Side-chain swaps in a minibinder against a Spirochaetota cysteine-rich small domain

The starting design is a 74-residue minibinder that lays two helices against its target, the cysteine-rich small domain-containing protein of a Spirochaetota bacterium. All structures and binding changes here are computer predictions, not laboratory measurements.

Target sequence: MVKEEILKYFLTQLDFANRHFGFRDCPYYPCHKFPEGQEWLNCVFCYCPFYPCNGKLGPGKWIIGGRGKKVFDCSNCNFIHRDEIVREIFRLLYEGKSFKQISKMLKKEFRREKR

Starting binder sequence: MKHVIKQLLRFAKRYKDNPRQRRLVNIMIELVLKQNGEEITLTVGGVTFILNPKSEKELDKIIDEMIEAVEANQ

Predicted structure:
């Protein structure tokens, strides 16, 4: 079990190490615009665990995919790639929150401009 | 949750020779396991692992074994 001292250590070290968690050898990197104030994508939660969020956490829309089925297109969203979001997800996981609960709490804590 | 752990294993493999970064990845995996009540069955490289570590050392060992299984079955 992770102890509170270890969580504090982890969050402090993560703040200095986040730029190392990009998949720079991915052929599509950078697949999104870099977040404001950040010159990298954090890929710890690549394939966003909140998909499909219906635009609640960032820009997105339903489109018709190549197979004729509806697909939620969030290619212009970089919410999950923000270091502060990744950090907060781990803090909330420590508190025992599910990803569903985390989604709701992030919406309240981190408003985003829709463009 | 298995997808999140598999994703984190890619970082663990990348940083297997970097103790500082590897420890951060180990803690990330432990925090994800905490959300699921600490037991997940995961199959990587054709080998099935039960993820129920009792210590940081046990978790580190299991992660090394998973990386080895992935590398053996590239």
């Amino acid at each position: 079990m992770v102890k509170e001292e270890i969580l504090k250590y982890f969050l402090t070290q993560l703040d200095f190490a986040n730029r190392h968690f990009g998949f720079r050898d991915c052929p599509y990197y950078p697949c999104h615009k870099f977040p404001e104030g950040q010159e990298w994508l954090n890929c710890v939660f690549c394939y966003c665990p909140f998909y499909p969020c219906n635009g609640k956490l960032g820009p997105g829309k339903w489109i018709i995919g190549g197979r004729g089925k509806k697909v939620f297109d969030c290619s212009n969203c970089n919410f999950i790639h923000r270091d502060e979001i990744v950090r907060e997800i781990f803090r909330l996981l420590y508190e025992g929150k599910s990803f569903k609960q985390i989604s709701k709490m992030l919406k309240k804590e981190f408003r985003r401009e829709k463009r | 949750m298995k997808h999140v752990i598999k994703q984190l294993l890619r970082f663990a493999k990348r940083y297997k020779d970097n103790p500082r970064q590897r420890r951060l990845v180990n803690i990330m995996i432990e925090l994800v396991l905490k959300q699921n009540g600490e037991e997940i069955t995961l199959t990587v490289g054709g080998v099935t692992f039960i993820l129920n570590p009792k210590s940081e050392k046990e978790l580190d060992k299991i992660i090394d074994e998973m990386i080895e299984a992935v590398e053996a079955n590239q």

The binder's first helix runs along two target loops, meeting H20 to D25 in one and C43 to Y47 in the other. Its second helix lies mostly against the target's helices, where binder L24, I27, M28 and L31 face a surface that includes target F10, Q13, F90 and Y94. Each design below makes one swap in the best design so far and is compared with it.

When R23->Y is modeled, the complex with the target is essentially unaffected. Arginine and tyrosine both rest against target Y9 from the second helix, while a few contacts shift elsewhere. Pairing a ring with that tyrosine seems to offer no net advantage, so the starting design stands.

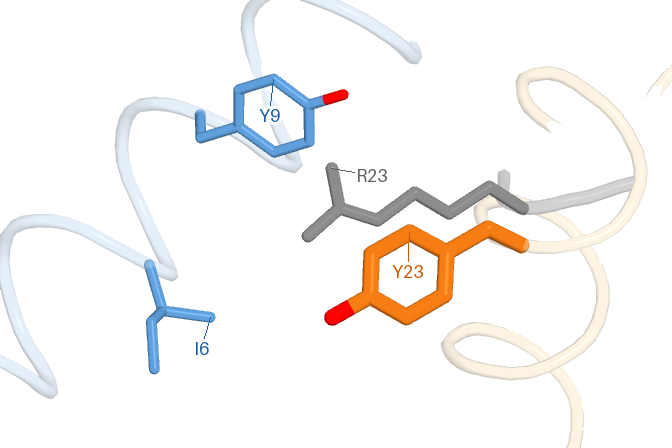
R23->Y near target I6 and Y9, with the old side chain gray, the new one orange and target residues blue. Throughout, dashed lines are the polar contacts of just the one model drawn; the discussion ignores those that don't recur across predictions.

The M28->E variant is predicted to lose much of its affinity for the target. Binder M28 reaches from the second helix into a cluster of target F10, F21, V44 and F90, and with glutamate there the binder cannot be placed reliably. The likely cause is the cost of burying a charge among nonpolar side chains. Methionine stays.

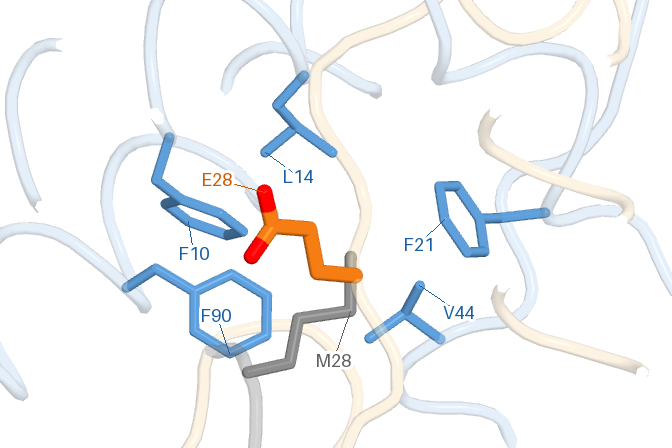
M28->E laid onto the earlier design's pose, among target F10, L14, F21, V44 and F90.

With V25->D in place, the binder is expected to hold the target far more loosely. The valine, also on the second helix, touches target F21, whereas the aspartate variant has no dependable binding geometry. Aspartate is a poor partner for a phenyl ring and a poor helix former, and either could contribute. The swap is dropped.

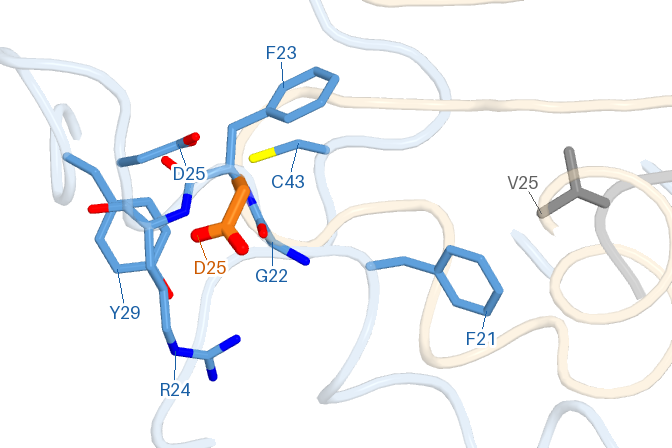
V25->D superimposed on the earlier design's pose, with target F21, F23, D25 and C43.

Variant M28->Y is predicted to be affinity-lowering. The methionine's fit among target F10, F21, V44 and F90 gives way to an uncertain placement of the binder, though the setback is smaller than with glutamate. This suggests that the cluster prefers a flexible, nonpolar chain to a rigid ring tipped with a hydroxyl. Binder M28 is retained.

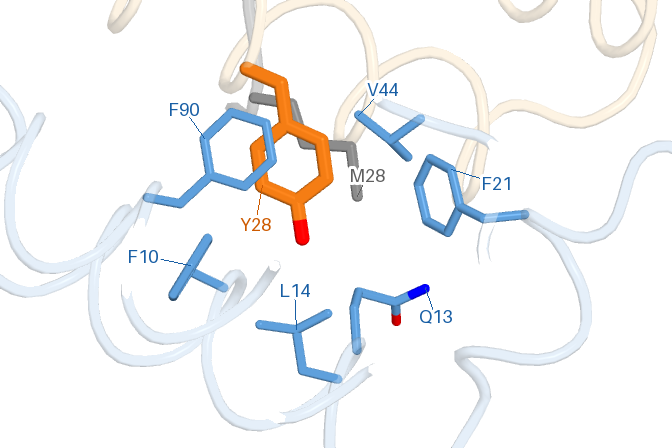
M28->Y surrounded by target F10, Q13, L14, F21, V44 and F90.

The E30->M swap leaves predicted affinity about where it was. On the second helix, the glutamate lies against target M1 and V2 and hydrogen-bonds to the V2 backbone, while methionine finds no lasting partner. That hold on the target's amino terminus therefore appears dispensable. The starting design remains the best design so far.

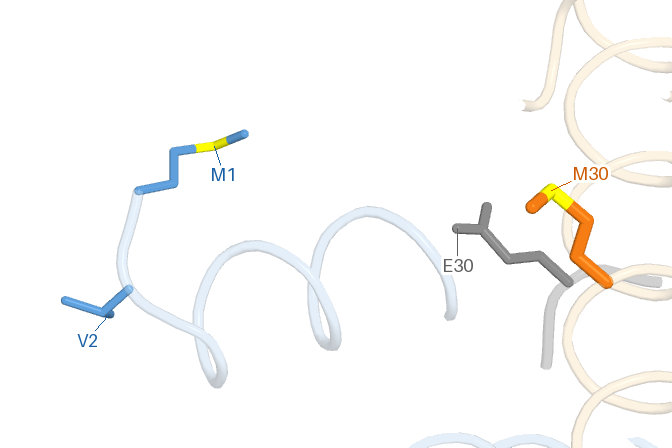
E30->M beside target M1 and V2.

When F11->L is modeled, the complex is stabilized. From the first helix, phenylalanine touches target F21, F23, C43 and V44, of which leucine keeps F21 and F23. Its neighbors gain partners: binder Q7 meets target V44, binder R10 forms a salt bridge with target D25, and binder R14 hydrogen-bonds to the backbone of target H20. Some second-helix contacts are lost, but the smaller side chain may let the first helix settle better against the loops. F11->L is carried forward.

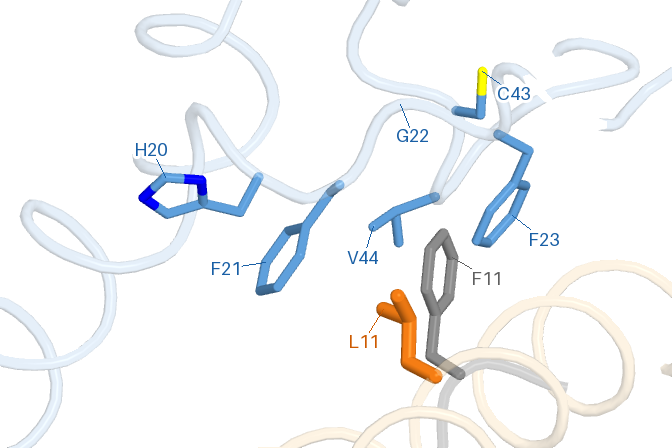
F11->L with target H20, F21, G22, F23, C43 and V44.

The R20->M variant is expected to lose affinity. Binder R20, early in the second helix, hydrogen-bonds to target Q13 in the best design so far. Methionine only grazes target Y9 and Q13 and cannot donate that bond, which plausibly accounts for the decline. Arginine is kept.

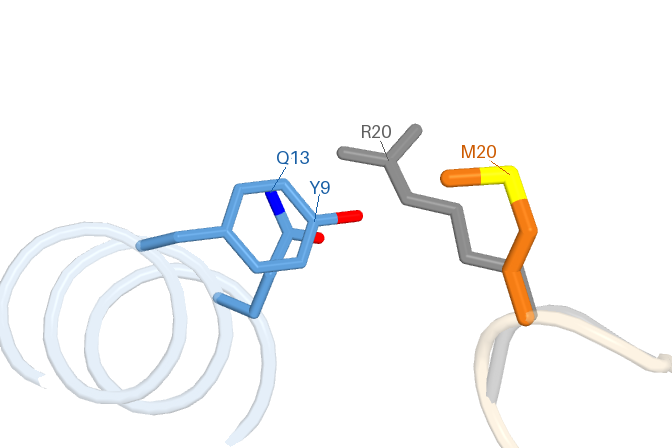
R20->M next to target Y9 and Q13.

Once H3->L is made, the binder is predicted to bind about as before. Near the start of the first helix, histidine leans on target Y47 and hydrogen-bonds to the backbone of target C46. Leucine keeps only the Y47 contact, so either the bond is worth little or nonpolar packing makes up for it. The swap is not taken up.

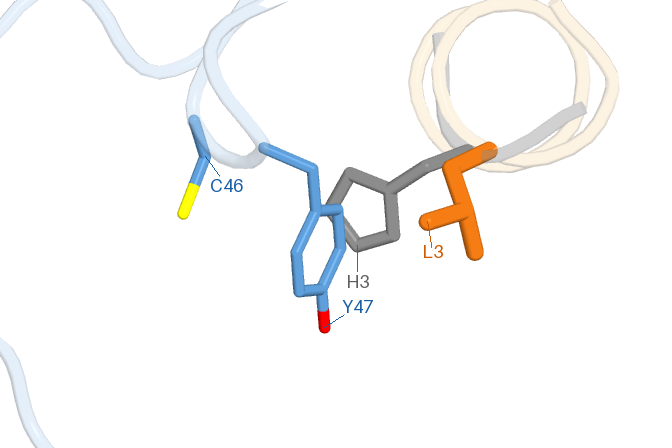
H3->L alongside target C46 and Y47.

Variant L8->M is computed to be affinity-lowering. This first-helix leucine just brushes target V44, while methionine reaches target F90. In exchange, binder Q7 loses target V44 and binder M28 loses target L14. The longer chain may be disturbing its neighbors at a cost its new contact does not repay. Leucine stays.

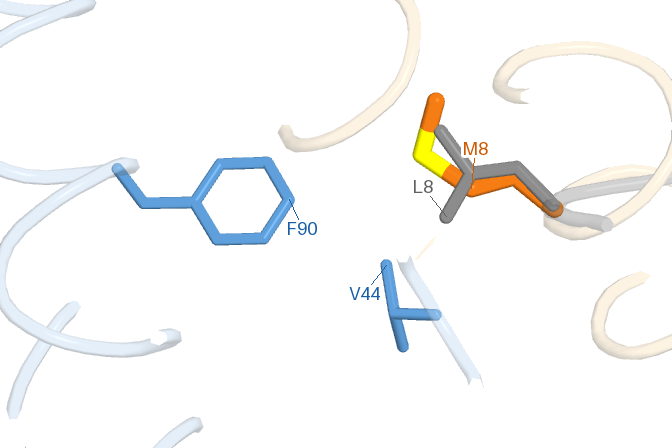
L8->M with target V44 and F90.

The L24->M swap severely compromises predicted affinity. On the second helix, leucine nestles against target F10, Q13 and L14, but the methionine variant yields no trustworthy arrangement of the complex. Both residues are nonpolar and similar in size, so leucine's compact, branched shape is probably what matters. The swap is set aside.

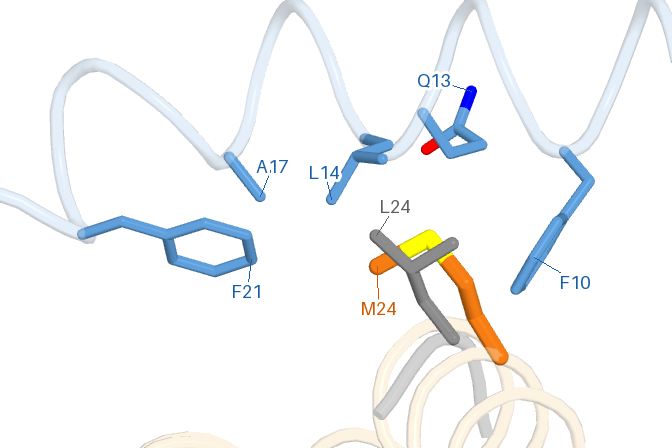
L24->M among target F10, Q13, L14, A17 and F21.

When L31->E is modeled, the complex is strongly destabilized. Binder L31, farther along the second helix, sits against target F10, L93 and Y94. With glutamate, the binder's position is unresolved, presumably because this oily patch cannot compensate a carboxylate for the water it sheds. Leucine is retained.

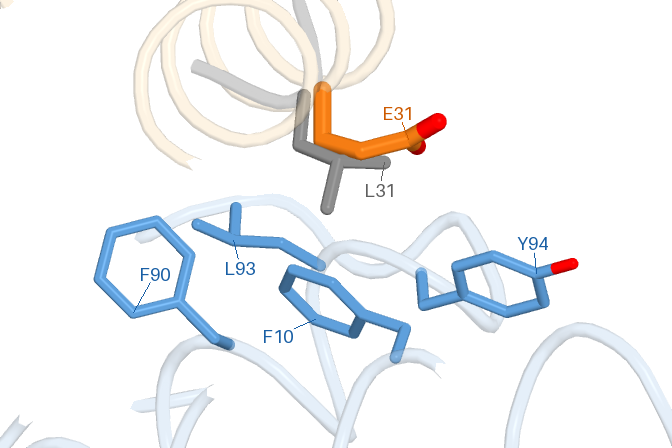
L31->E laid onto the earlier design's pose, facing target F10, F90, L93 and Y94.

The L31->Y variant is predicted to lose a great deal of affinity. No convincing docking replaces the leucine's fit against target F10, L93 and Y94. Aromatic surroundings do not guarantee room for another ring, and tyrosine may be too large here, too polar at its tip, or both. The best design so far is unchanged.

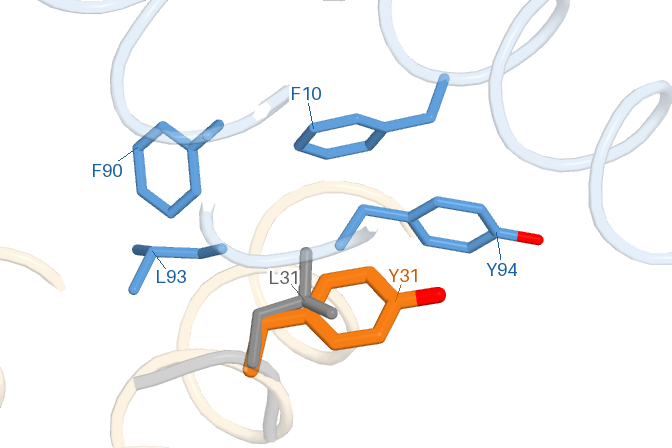
L31->Y with target F10, F90, L93 and Y94.

With Q7->N in place, the binder is expected to bind more tightly. Both amides lie against target F23 and V44 from the first helix, but the hydrogen bond moves from the backbone of target C43 to that of V44. Binder R14 also loses touch with target F23. The shorter side chain may match the loop's backbone better and give up less freedom on binding. Q7->N joins F11->L in the best design so far.

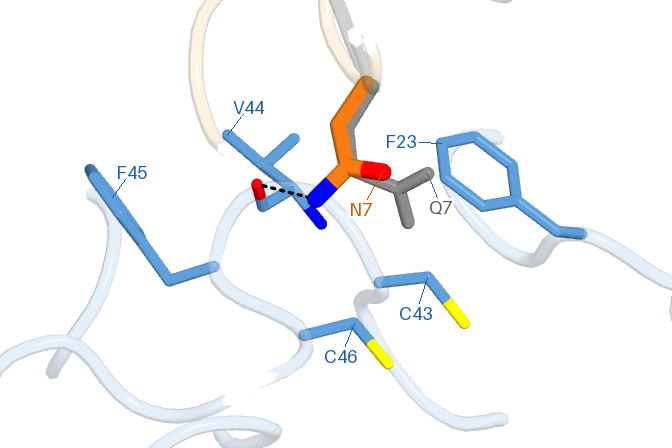
Q7->N beside target F23, C43, V44, F45 and C46.

Variant L31->N is predicted to be sharply affinity-lowering. Leucine covers target F10, L93 and Y94, whereas asparagine leaves the binding mode in doubt. Because asparagine is uncharged and close to leucine in shape, polarity looks like the problem it shares with glutamate and tyrosine. Leucine again stays.

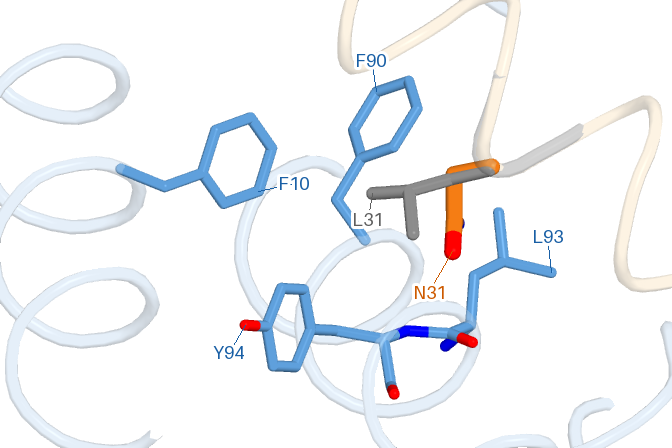
L31->N superimposed on the earlier design's pose, with target F10, F90, L93 and Y94.

The I27->F swap boosts predicted affinity. On the second helix, isoleucine touches only target F10, while phenylalanine spans F10 and Y94. Binder V32 also picks up target F90, although binder L31 lets go of target L93. The ring's longer reach probably lets it bridge aromatic side chains on separate target helices. I27->F is carried forward with Q7->N/F11->L.

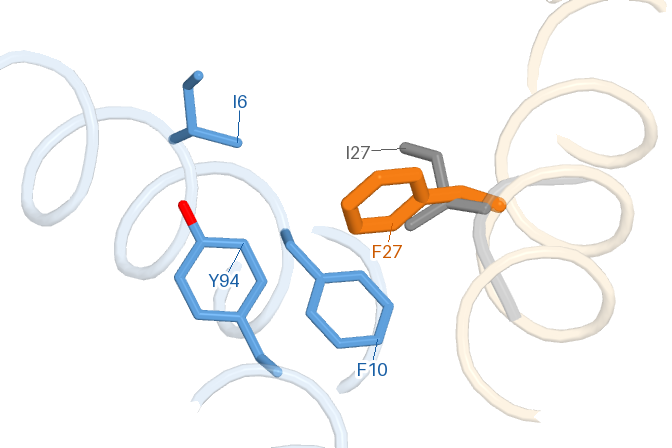
I27->F near target I6, F10 and Y94.

When Q35->W is modeled, the complex is greatly destabilized. Late in the second helix, glutamine lies along target L93, S98 and F99 and hydrogen-bonds to the F99 backbone. The tryptophan variant cannot be positioned with any assurance. Its bulky ring likely neither fits that space nor reproduces the amide's bond, and glutamine is kept.

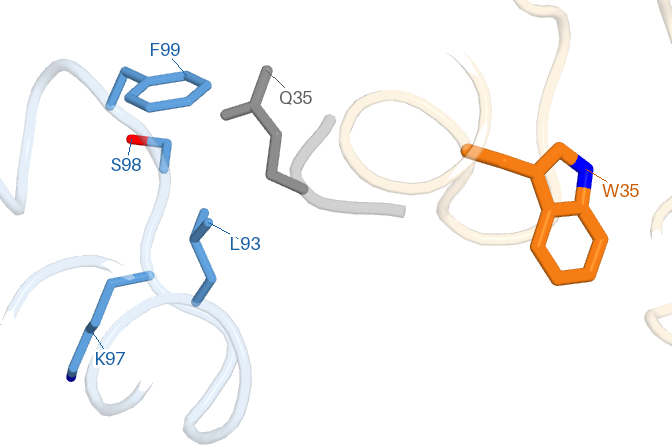
Q35->W laid onto the earlier design's pose, beside target L93, K97, S98 and F99.

The V32->R variant is expected to lose much of its affinity. This second-helix valine tucks against target F90 and F99, and with arginine no reliable complex emerges. A long, charged chain is probably hard to house where a small nonpolar one meets those rings, though size and charge cannot be separated here. Valine stays.

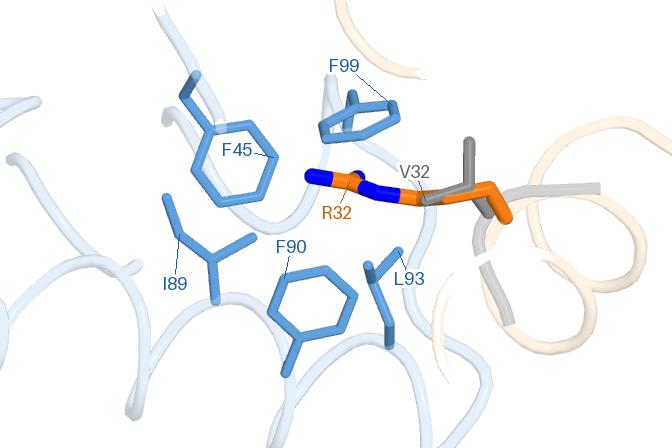
V32->R superimposed on the earlier design's pose, among target F45, I89, F90, L93 and F99.

Once L24->W is made, the binder is predicted to bind far more loosely. Tryptophan keeps the leucine's contacts with target F10 and Q13 but trades target L14 for Y9. Binder M28 also loses target L14, and binder V32 loses target F90. The large ring may prop the second helix away from its seat, which agrees with the methionine result in suggesting a site shaped for leucine. The swap is dropped.

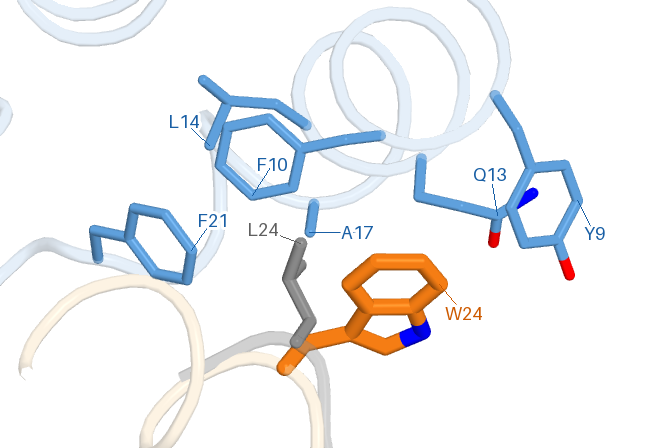
L24->W with target Y9, F10, Q13, L14, A17 and F21.

The best design overall is Q7->N/F11->L/I27->F. It is predicted to bind far better than the starting design, and its interface is modeled with confidence.

Final binder sequence: MKHVIKNLLRLAKRYKDNPRQRRLVNFMIELVLKQNGEEITLTVGGVTFILNPKSEKELDKIIDEMIEAVEANQ

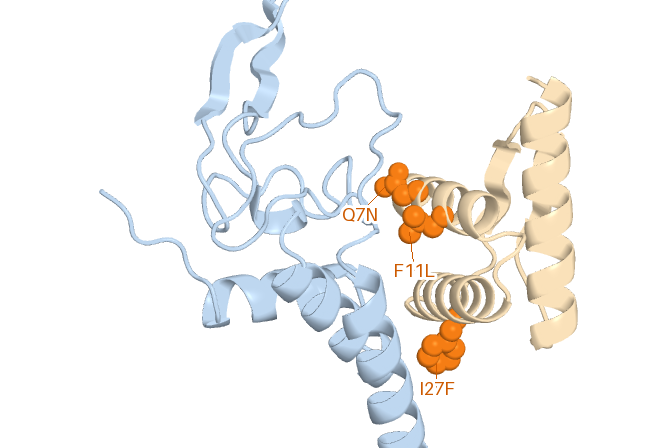
The whole final complex, with the target pale blue, the binder pale orange and the Q7->N/F11->L/I27->F side chains as orange spheres.

For this target, the predictions favor a closely fitted nonpolar face on the binder's second helix. That means leucine at 24 against target F10, Q13 and L14, methionine at 28 among target F10, L14, F21, V44 and F90, and leucine at 31 against target F10 and Y94. Phenylalanine at 27 bridges those last two rings, and valine is preferred to the charged residues tried at 25 and 32.

Along the target's loops, they favor modest side chains: leucine at binder position 11 against target F21 and F23, and asparagine at 7, which in the final complex bonds to the backbone of target V44 and C46. Binder R10 pairs with target D25 and binder R14 with the backbone of target H20 and G22, although neither is tested by a swap. Binder R20 and Q35 appear worth keeping as hydrogen-bonding residues, while positions 3, 23 and 30 each tolerate the one swap tried.

The predictions argue against charge at binder positions 25, 28, 31 and 32, polar groups at 31, and large rings at 24, 28, 31 and 35. Even the conservative step from leucine to methionine is disfavored at 8 and 24, so a side chain seems to need a matching shape as well as matching chemistry.